Reshaping a minibinder against a glycolipid-binding domain

The binder covers a patch of β-strands and their adjoining loops on a glycolipid-binding domain-containing protein from Sulfobacillus thermosulfidooxidans. It has 64 residues and meets this surface with its second and third helices.

Target sequence: MYTVLWSSFDGAQKEYCLVKDDPVLGLRGQIISSGTADNPEPLWVSYEVECFENGMTRLVKVFSRGAEGQGHTLHLTHYPNGPWFANSQLLPDCDGLDDVDLGITPSTNMLAIRRLDLALEQSRDISVLWIRFPDLHIEILRQRYTSIGTYTYRYESLNSGYQADLVLSPLGIITQYGNLWTGRIWPDFPHS

Starting binder: MNMDGLSEEDKKRVRELIQNMKDNPEDFNDSHAQIILILYQKSGMSVDQVMEEALKLRDEVLSS

Predicted structure:
């Protein structure tokens, strides 16, 4: 169990995420944004992700709140190889999707990378439930992951053509997400 | 915890939330998130400063 601190390169966003791997992989994160060019409104996000033992996403809870007290809540649940429910409503056409992408954070990309367990130069295409911020609407996002080095992966959005190289630590945390985020273990000082 | 820039009413609310983090483990994350929001909206601190204070508070409460 450890805490990851992510910061955006523009300095507008900060995140901490508790990463758990007992009994299963899980994430609990808090995000503050002062606003970006793409999302100029200040935003606070609280989230939880829990996996099945096989690394597929079982549960996602997300709360977001903007500057005027506008809040959104999403509760996703997943049956293995079966349906997804959003706020207790069946999501059509999502059977067999295994992963979720929280669009405001690199944290969920770590889960997909661990589950895919790619050999060097191996690529895999997946479709995921993409949670868009600030309103938490859901889209299907097609992604390609390629292992390009010992702790380096190429991420591609097949919907948009966006591409970023992801650098992971030996602990499997993302320490760099293209030109968007940097990450490190908290606290920074060398007692580890 | 640095609460400079908060009104006395907001400081009182933060202290109540800190006490709730200590007393009610089931409310820990929600109370911590409310403190973060208060600091961010009302203290005048930068995003970096708010997150640093939030992590220090979390670690202090967990170590007590």
């Amino acid at each position: 169990m450890y805490t990851v601190l992510w910061s955006s390169f523009d300095g507008a966003q900060k995140e901490y995420c508790l990463v758990k791997d007992d009994p299963v992989l899980g994430l609990r994160g808090q995000i503050i944004s002062s606003g970006t060019a793409d999302n100029p409104e200040p935003l606070w996000v609280s989230y939880e992700v829990e996996c099945f033992e096989n690394g597929m996403t079982r549960l996602v809870k997300v709360f977001s709140r903007g500057a005027e007290g506008q809040g959104h809540t999403l509760h996703l649940t997943h049956y293995p190889n079966g349906p997804w429910f959003a706020n207790s409503q069946l999501l059509p056409d999502c059977d067999g999707l295994d992963d979720v992408d929280l669009g405001i954070t690199p944290s969920t990309n770590m889960l997909a990378i661990r589950r895919l367990d790619l050999a060097l130069e191996q690529s895999r295409d997946i479709s995921v439930l993409w949670i868009r911020f600030p309103d938490l609407h859901i889209e299907i996002l097609r992604q390609r992951y390629t292992s390009i080095g010992t702790y380096t992966y190429r991420y591609e959005s097949l919907n948009s053509g966006y591409q970023a190289d992801l650098v992971l630590s030996p602990l499997g945390i993302i320490t760099q997400y293209g030109n968007l985020w940097t990450g490190r273990i908290w606290p920074d000082f060398p007692h580890s | 915890m640095n609460m400079d820039g908060l009104s006395e009413e907001d400081k009182k609310r933060v202290r109540e939330l800190i006490q709730n983090m200590k007393d009610n483990p089931e409310d820990f994350n929600d109370s911590h998130a409310q403190i973060i929001l208060i600091l961010y909206q009302k203290s005048g601190m930068s995003v970096d400063q708010v997150m640093e204070e939030a992590l220090k508070l979390r670690d202090e409460v967990l170590s007590s």

Every structure and change in binding here is computed, and none is measured. Each step makes one substitution in the best design so far and is compared with that design.

Problem: Does Asp59→Glu, in helix 3, improve binding, or is it a liability?

Solution: It's a predicted liability. Asp59 hydrogen-bonds to the target's Trp186, whereas the glutamate variant cannot be placed reliably. The charge is unchanged, so the extra length may spoil the bond's geometry. Asp59 stays.

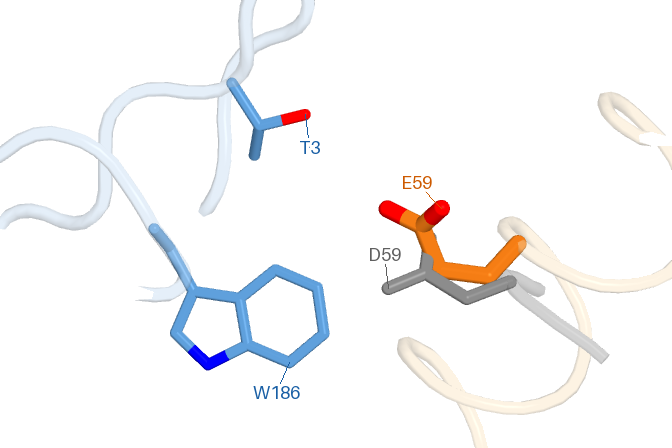
Asp59→Glu near the target's Thr3 and Trp186, with the old side chain gray, the new one orange and target residues blue. These views use one predicted model apiece and draw its polar contacts as dashes; some don't hold up in repeat predictions, and the text doesn't count them.

Problem: How does Gln41→Met, in helix 2, fare against the target?

Solution: It fares better in the prediction. Gln41 has no consistent contact, while methionine just grazes the target's Gly66. A flexible, nonpolar chain may suit this loop, though so light a touch hardly explains the gain. Met41 is carried forward.

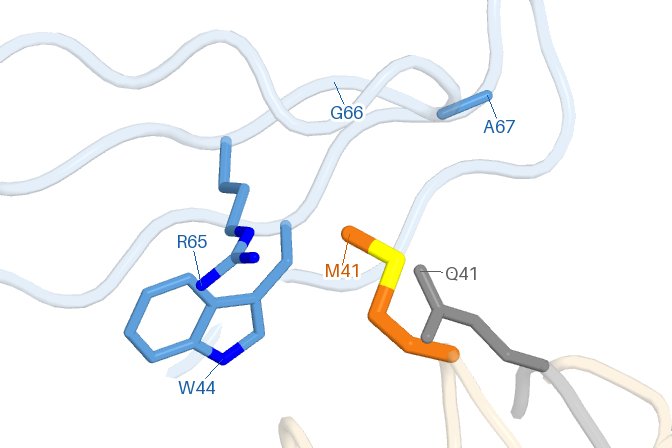
Gln41→Met with the target's Trp44, Arg65, Gly66 and Ala67.

Problem: Would Val50→Leu, in helix 3, make the binder better?

Solution: Probably not; it looks worse. Both side chains rest on the target's Ile32, but with leucine the binder shifts. Its Asn29 moves from the target's Arg28 to Phe63, and its Asp30 gains Phe63 and a salt bridge to Arg65. Meanwhile, its His32 and Ile36 leave the target's Tyr16 and Gln30, respectively. The added bulk may force this move. Val50 stays.

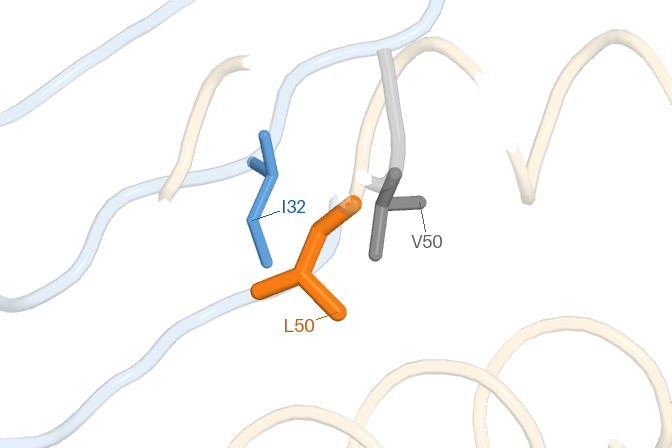
Val50→Leu beside the target's Ile32.

Problem: Does Met41→Val help binding or hurt it?

Solution: It is predicted to hurt badly. Methionine brushes the target's Gly66; with valine, no dependable complex emerges. Valine is shorter than both methionine and glutamine, and its branching near the backbone suits helices poorly, either of which could matter. Met41 remains.

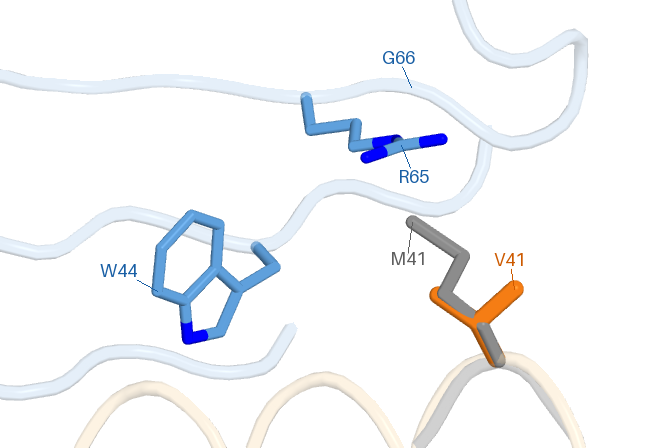
Met41→Val, laid onto the earlier design's pose, with the target's Trp44, Arg65 and Gly66.

Problem: How does Tyr40→Arg, in helix 2, compare?

Solution: It is expected to fare far worse. Tyr40 lies against the target's Ile32 and Trp44 and hydrogen-bonds to the backbone of Ser33 and Leu43. The arginine variant's position is uncertain, plausibly because a charge is costly among these nonpolar side chains. The substitution is dropped.

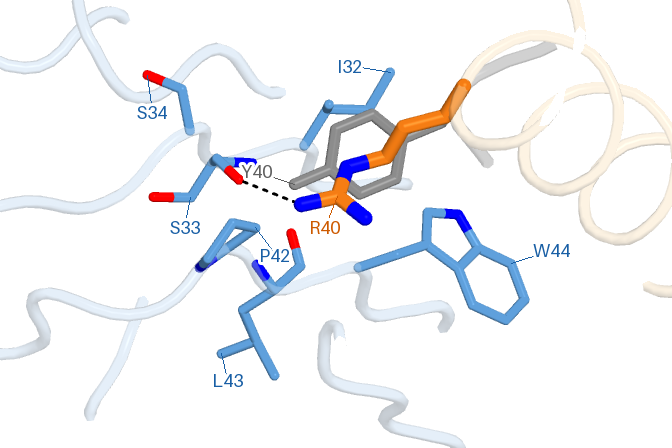
Tyr40→Arg with the target's Ile32, Ser33, Ser34, Pro42, Leu43 and Trp44.

Problem: Would Met51→Leu, in helix 3, make a better binder?

Solution: Probably not; it looks far worse. Met51 spreads across the target's Lys14, Glu15, Tyr16 and Ile32, while leucine yields no trustworthy placement. In this design, a branched chain may be unable to follow the strands as methionine does. Met51 stays.

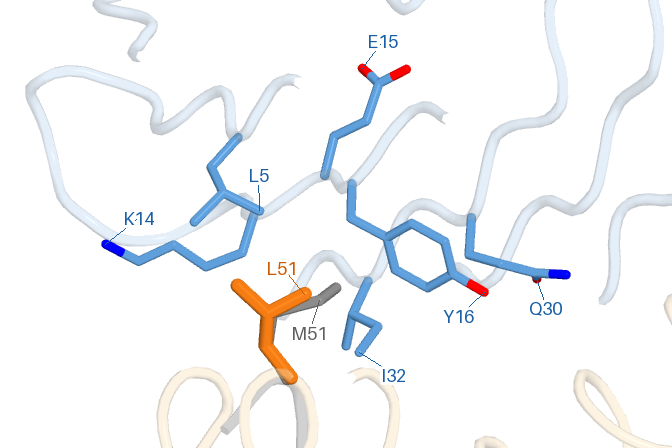
Met51→Leu with the target's Leu5, Lys14, Glu15, Tyr16, Gln30 and Ile32.

Problem: Is Ala33→Leu, in helix 2, an improvement or a liability?

Solution: It's a large predicted liability. Alanine's methyl group sits against the target's Trp44, and with leucine the model cannot settle on a complex. There may be no room for more so close to the ring. Ala33 is kept.

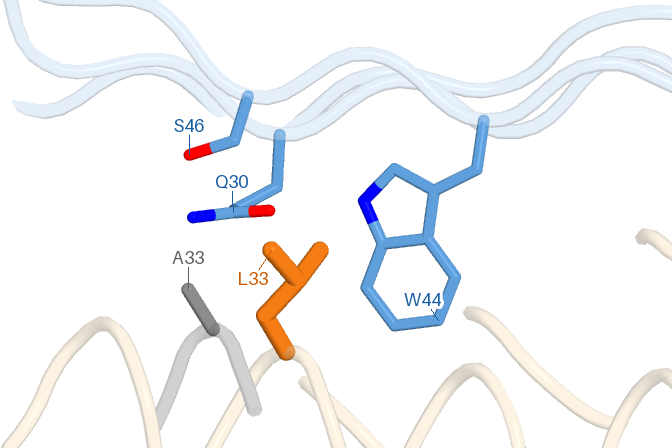
Ala33→Leu with the target's Gln30, Trp44 and Ser46.

Problem: How does Ala33→Ile fare?

Solution: It fares far worse in the prediction. Alanine's contact with the target's Trp44 again gives way to an uncertain placement. Isoleucine and leucine branch differently but are equally large, which points to size as the obstacle. Ala33 remains.

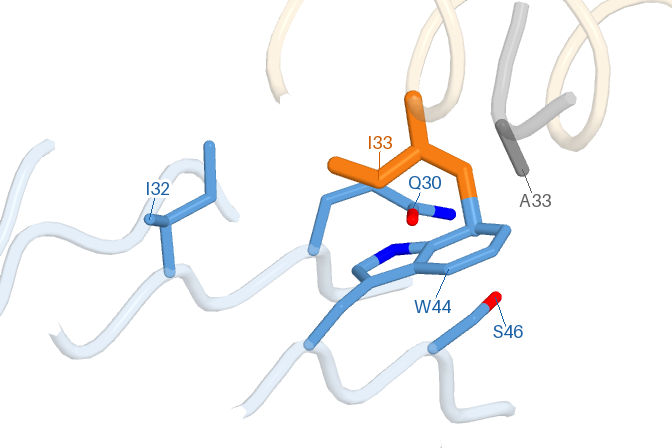
Ala33→Ile with the target's Gln30, Ile32, Trp44 and Ser46.

Problem: Would Asn29→Gly, early in helix 2, improve the binder?

Solution: Probably not; it looks much worse. Asn29 leans on the target's Arg28, whereas the glycine variant finds no convincing position. Glycine removes the side chain and frees the backbone, perhaps loosening the helix. Asn29 stays.

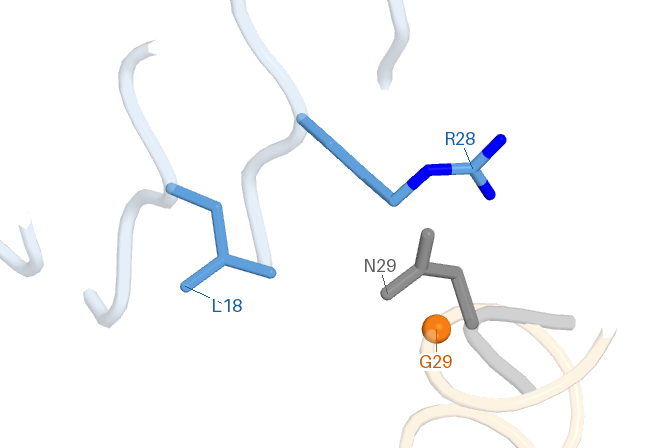
Asn29→Gly with the target's Leu18 and Arg28.

Problem: Does Tyr40→Leu improve binding, or is it a liability?

Solution: It improves predicted binding. Leucine gives up tyrosine's backbone hydrogen bonds and its contact with the target's Trp44, keeps Ile32, and nestles against Ser34 and Pro42. Set beside arginine, this suggests that nonpolar fit matters more here than hydrogen bonding.

The binder also shifts. Its Asn29 trades the target's Arg28 for Phe63, its His32 trades Tyr16 for Trp44, its Asp30 forms a salt bridge with Arg65, and its Ile36 leaves Gln30. Val50→Leu causes a similar rearrangement yet does worse, so the shift alone is unlikely to explain the gain. Leu40 joins Met41.

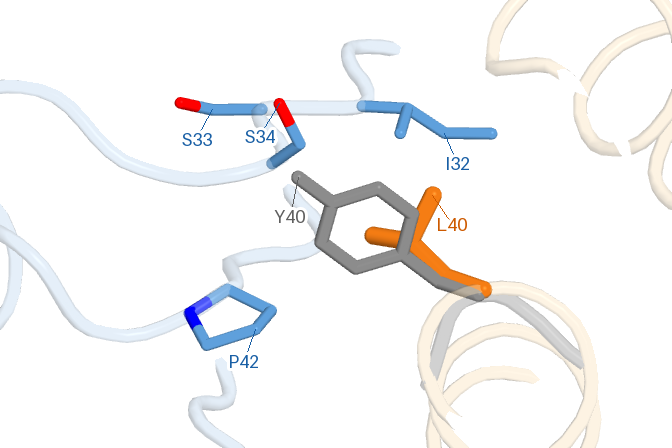
Tyr40→Leu, with the old binder laid onto the new pose, beside the target's Ile32, Ser33, Ser34 and Pro42.

Problem: How does Asp30→Ser, in helix 2, compare with the best design so far?

Solution: It is predicted to fare far worse. Asp30 touches the target's Phe63 and pairs its negative charge with Arg65. Neutral serine cannot form that salt bridge, which may be why no reliable complex appears. Asp30 stays.

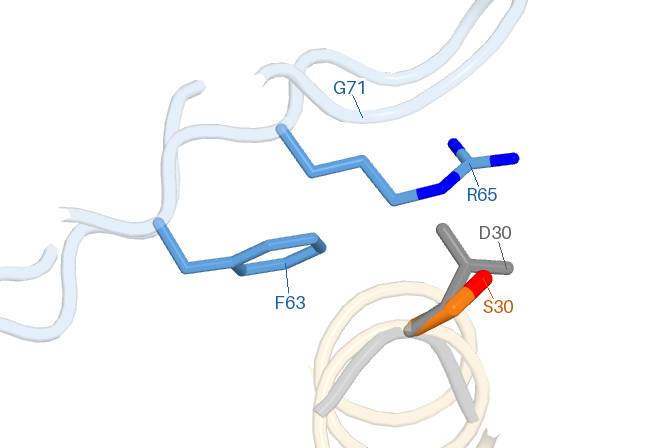
Asp30→Ser, laid onto the earlier design's pose, with the target's Phe63, Arg65 and Gly71.

Problem: Would Ile36→Ala, in helix 2, make the binder better?

Solution: Probably, yes, and by a wide margin. Isoleucine contacts the target's Ile32 and Trp44; alanine retains only Trp44. However, the binder's Leu37 now reaches Trp44 too, and its Val47 reaches the target's Ala12. Removing bulk seems to let the helices settle closer. Ala36 is carried forward.

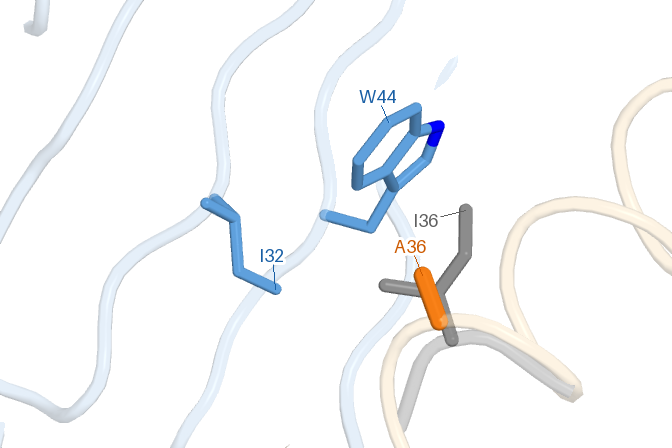
Ile36→Ala with the target's Ile32 and Trp44.

Problem: Does Asn29→Ser help binding or hinder it?

Solution: Neither; the prediction is about neutral. Both residues rest on the target's Phe63. A small polar side chain appears sufficient, although the earlier glycine test involves a different pose. Asn29 is retained.

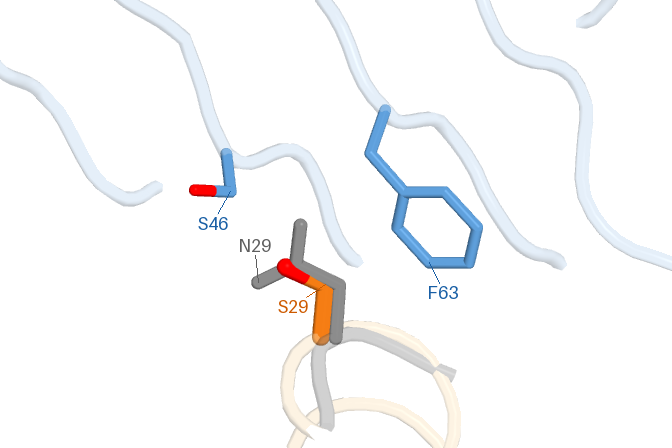
Asn29→Ser with the target's Ser46 and Phe63.

Problem: How does Ala33→Leu fare now that the binder carries Leu40 and Ala36?

Solution: It still fares far worse in the prediction. Alanine now sits against the target's Trp44 and Arg65, and leucine again leaves the placement unresolved. The space apparently remains tight. Ala33 stays.

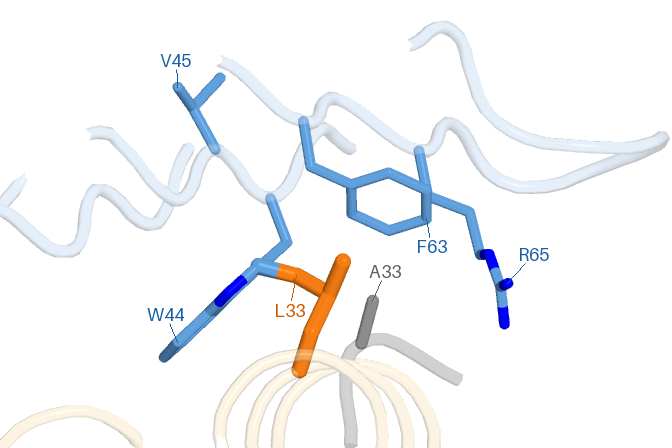
Ala33→Leu with the target's Trp44, Val45, Phe63 and Arg65.

Problem: Would Met51→Leu improve this version of the binder?

Solution: Probably not; it looks about unchanged. Leucine keeps methionine's contacts with the target's Lys14, Glu15, Tyr16, Ile32 and Trp44, but loses Gln30 and Ile31. The binder's Val47 leaves the target's Lys14 and Ile32, and its Arg58 approaches the like-charged Arg28. The same substitution is very costly earlier, so the changes at binder positions 36 and 40 may make the interface more forgiving. Met51 stays.

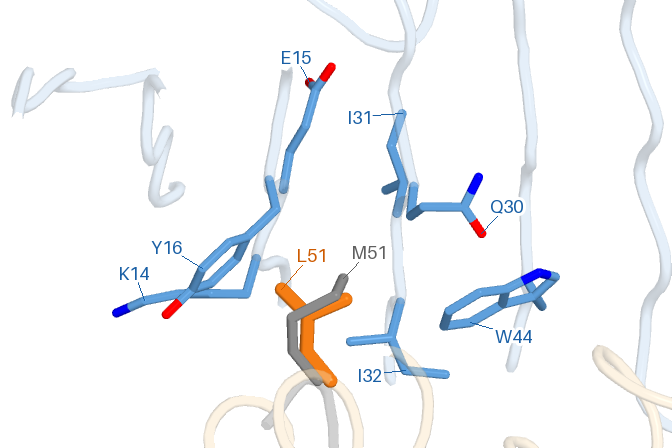
Met51→Leu with the target's Lys14, Glu15, Tyr16, Gln30, Ile31, Ile32 and Trp44.

The best design overall combines Ile36→Ala, Tyr40→Leu and Gln41→Met. It is predicted to bind far better than the start, with a confidently modelled interface.

Final binder: MNMDGLSEEDKKRVRELIQNMKDNPEDFNDSHAQIALILLMKSGMSVDQVMEEALKLRDEVLSS

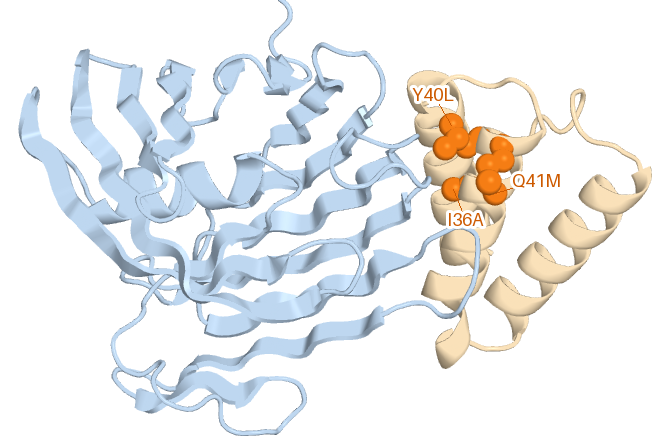
The whole final complex, with the target pale blue, the binder pale orange and side chains that differ from the start as orange spheres.

What does this target want? The predictions favor close nonpolar packing around its Trp44 and Ile32. On helix 2, that means small alanines at 33 and 36 against Trp44, with Leu37 alongside, leucine at 40 by Ile32 and Pro42, and flexible methionine at 41, which ends up against Pro42 and Ala67. On helix 3, compact Val50 rests on Ile32 and Met51 spans the strands, with leucine a comparable alternative at 51 only in the later design.

The predictions also favor the binder's Asp30 opposite the target's Arg65, and a small polar residue at 29 by Phe63. The binder's Asp48 pairs with the target's Lys14, though no step tests it. They argue against bulk at binder positions 33, 36 and 50, arginine at 40, valine at 41, loss of the charge at 30 and, at least in the earlier designs, glycine at 29 and glutamate at 59.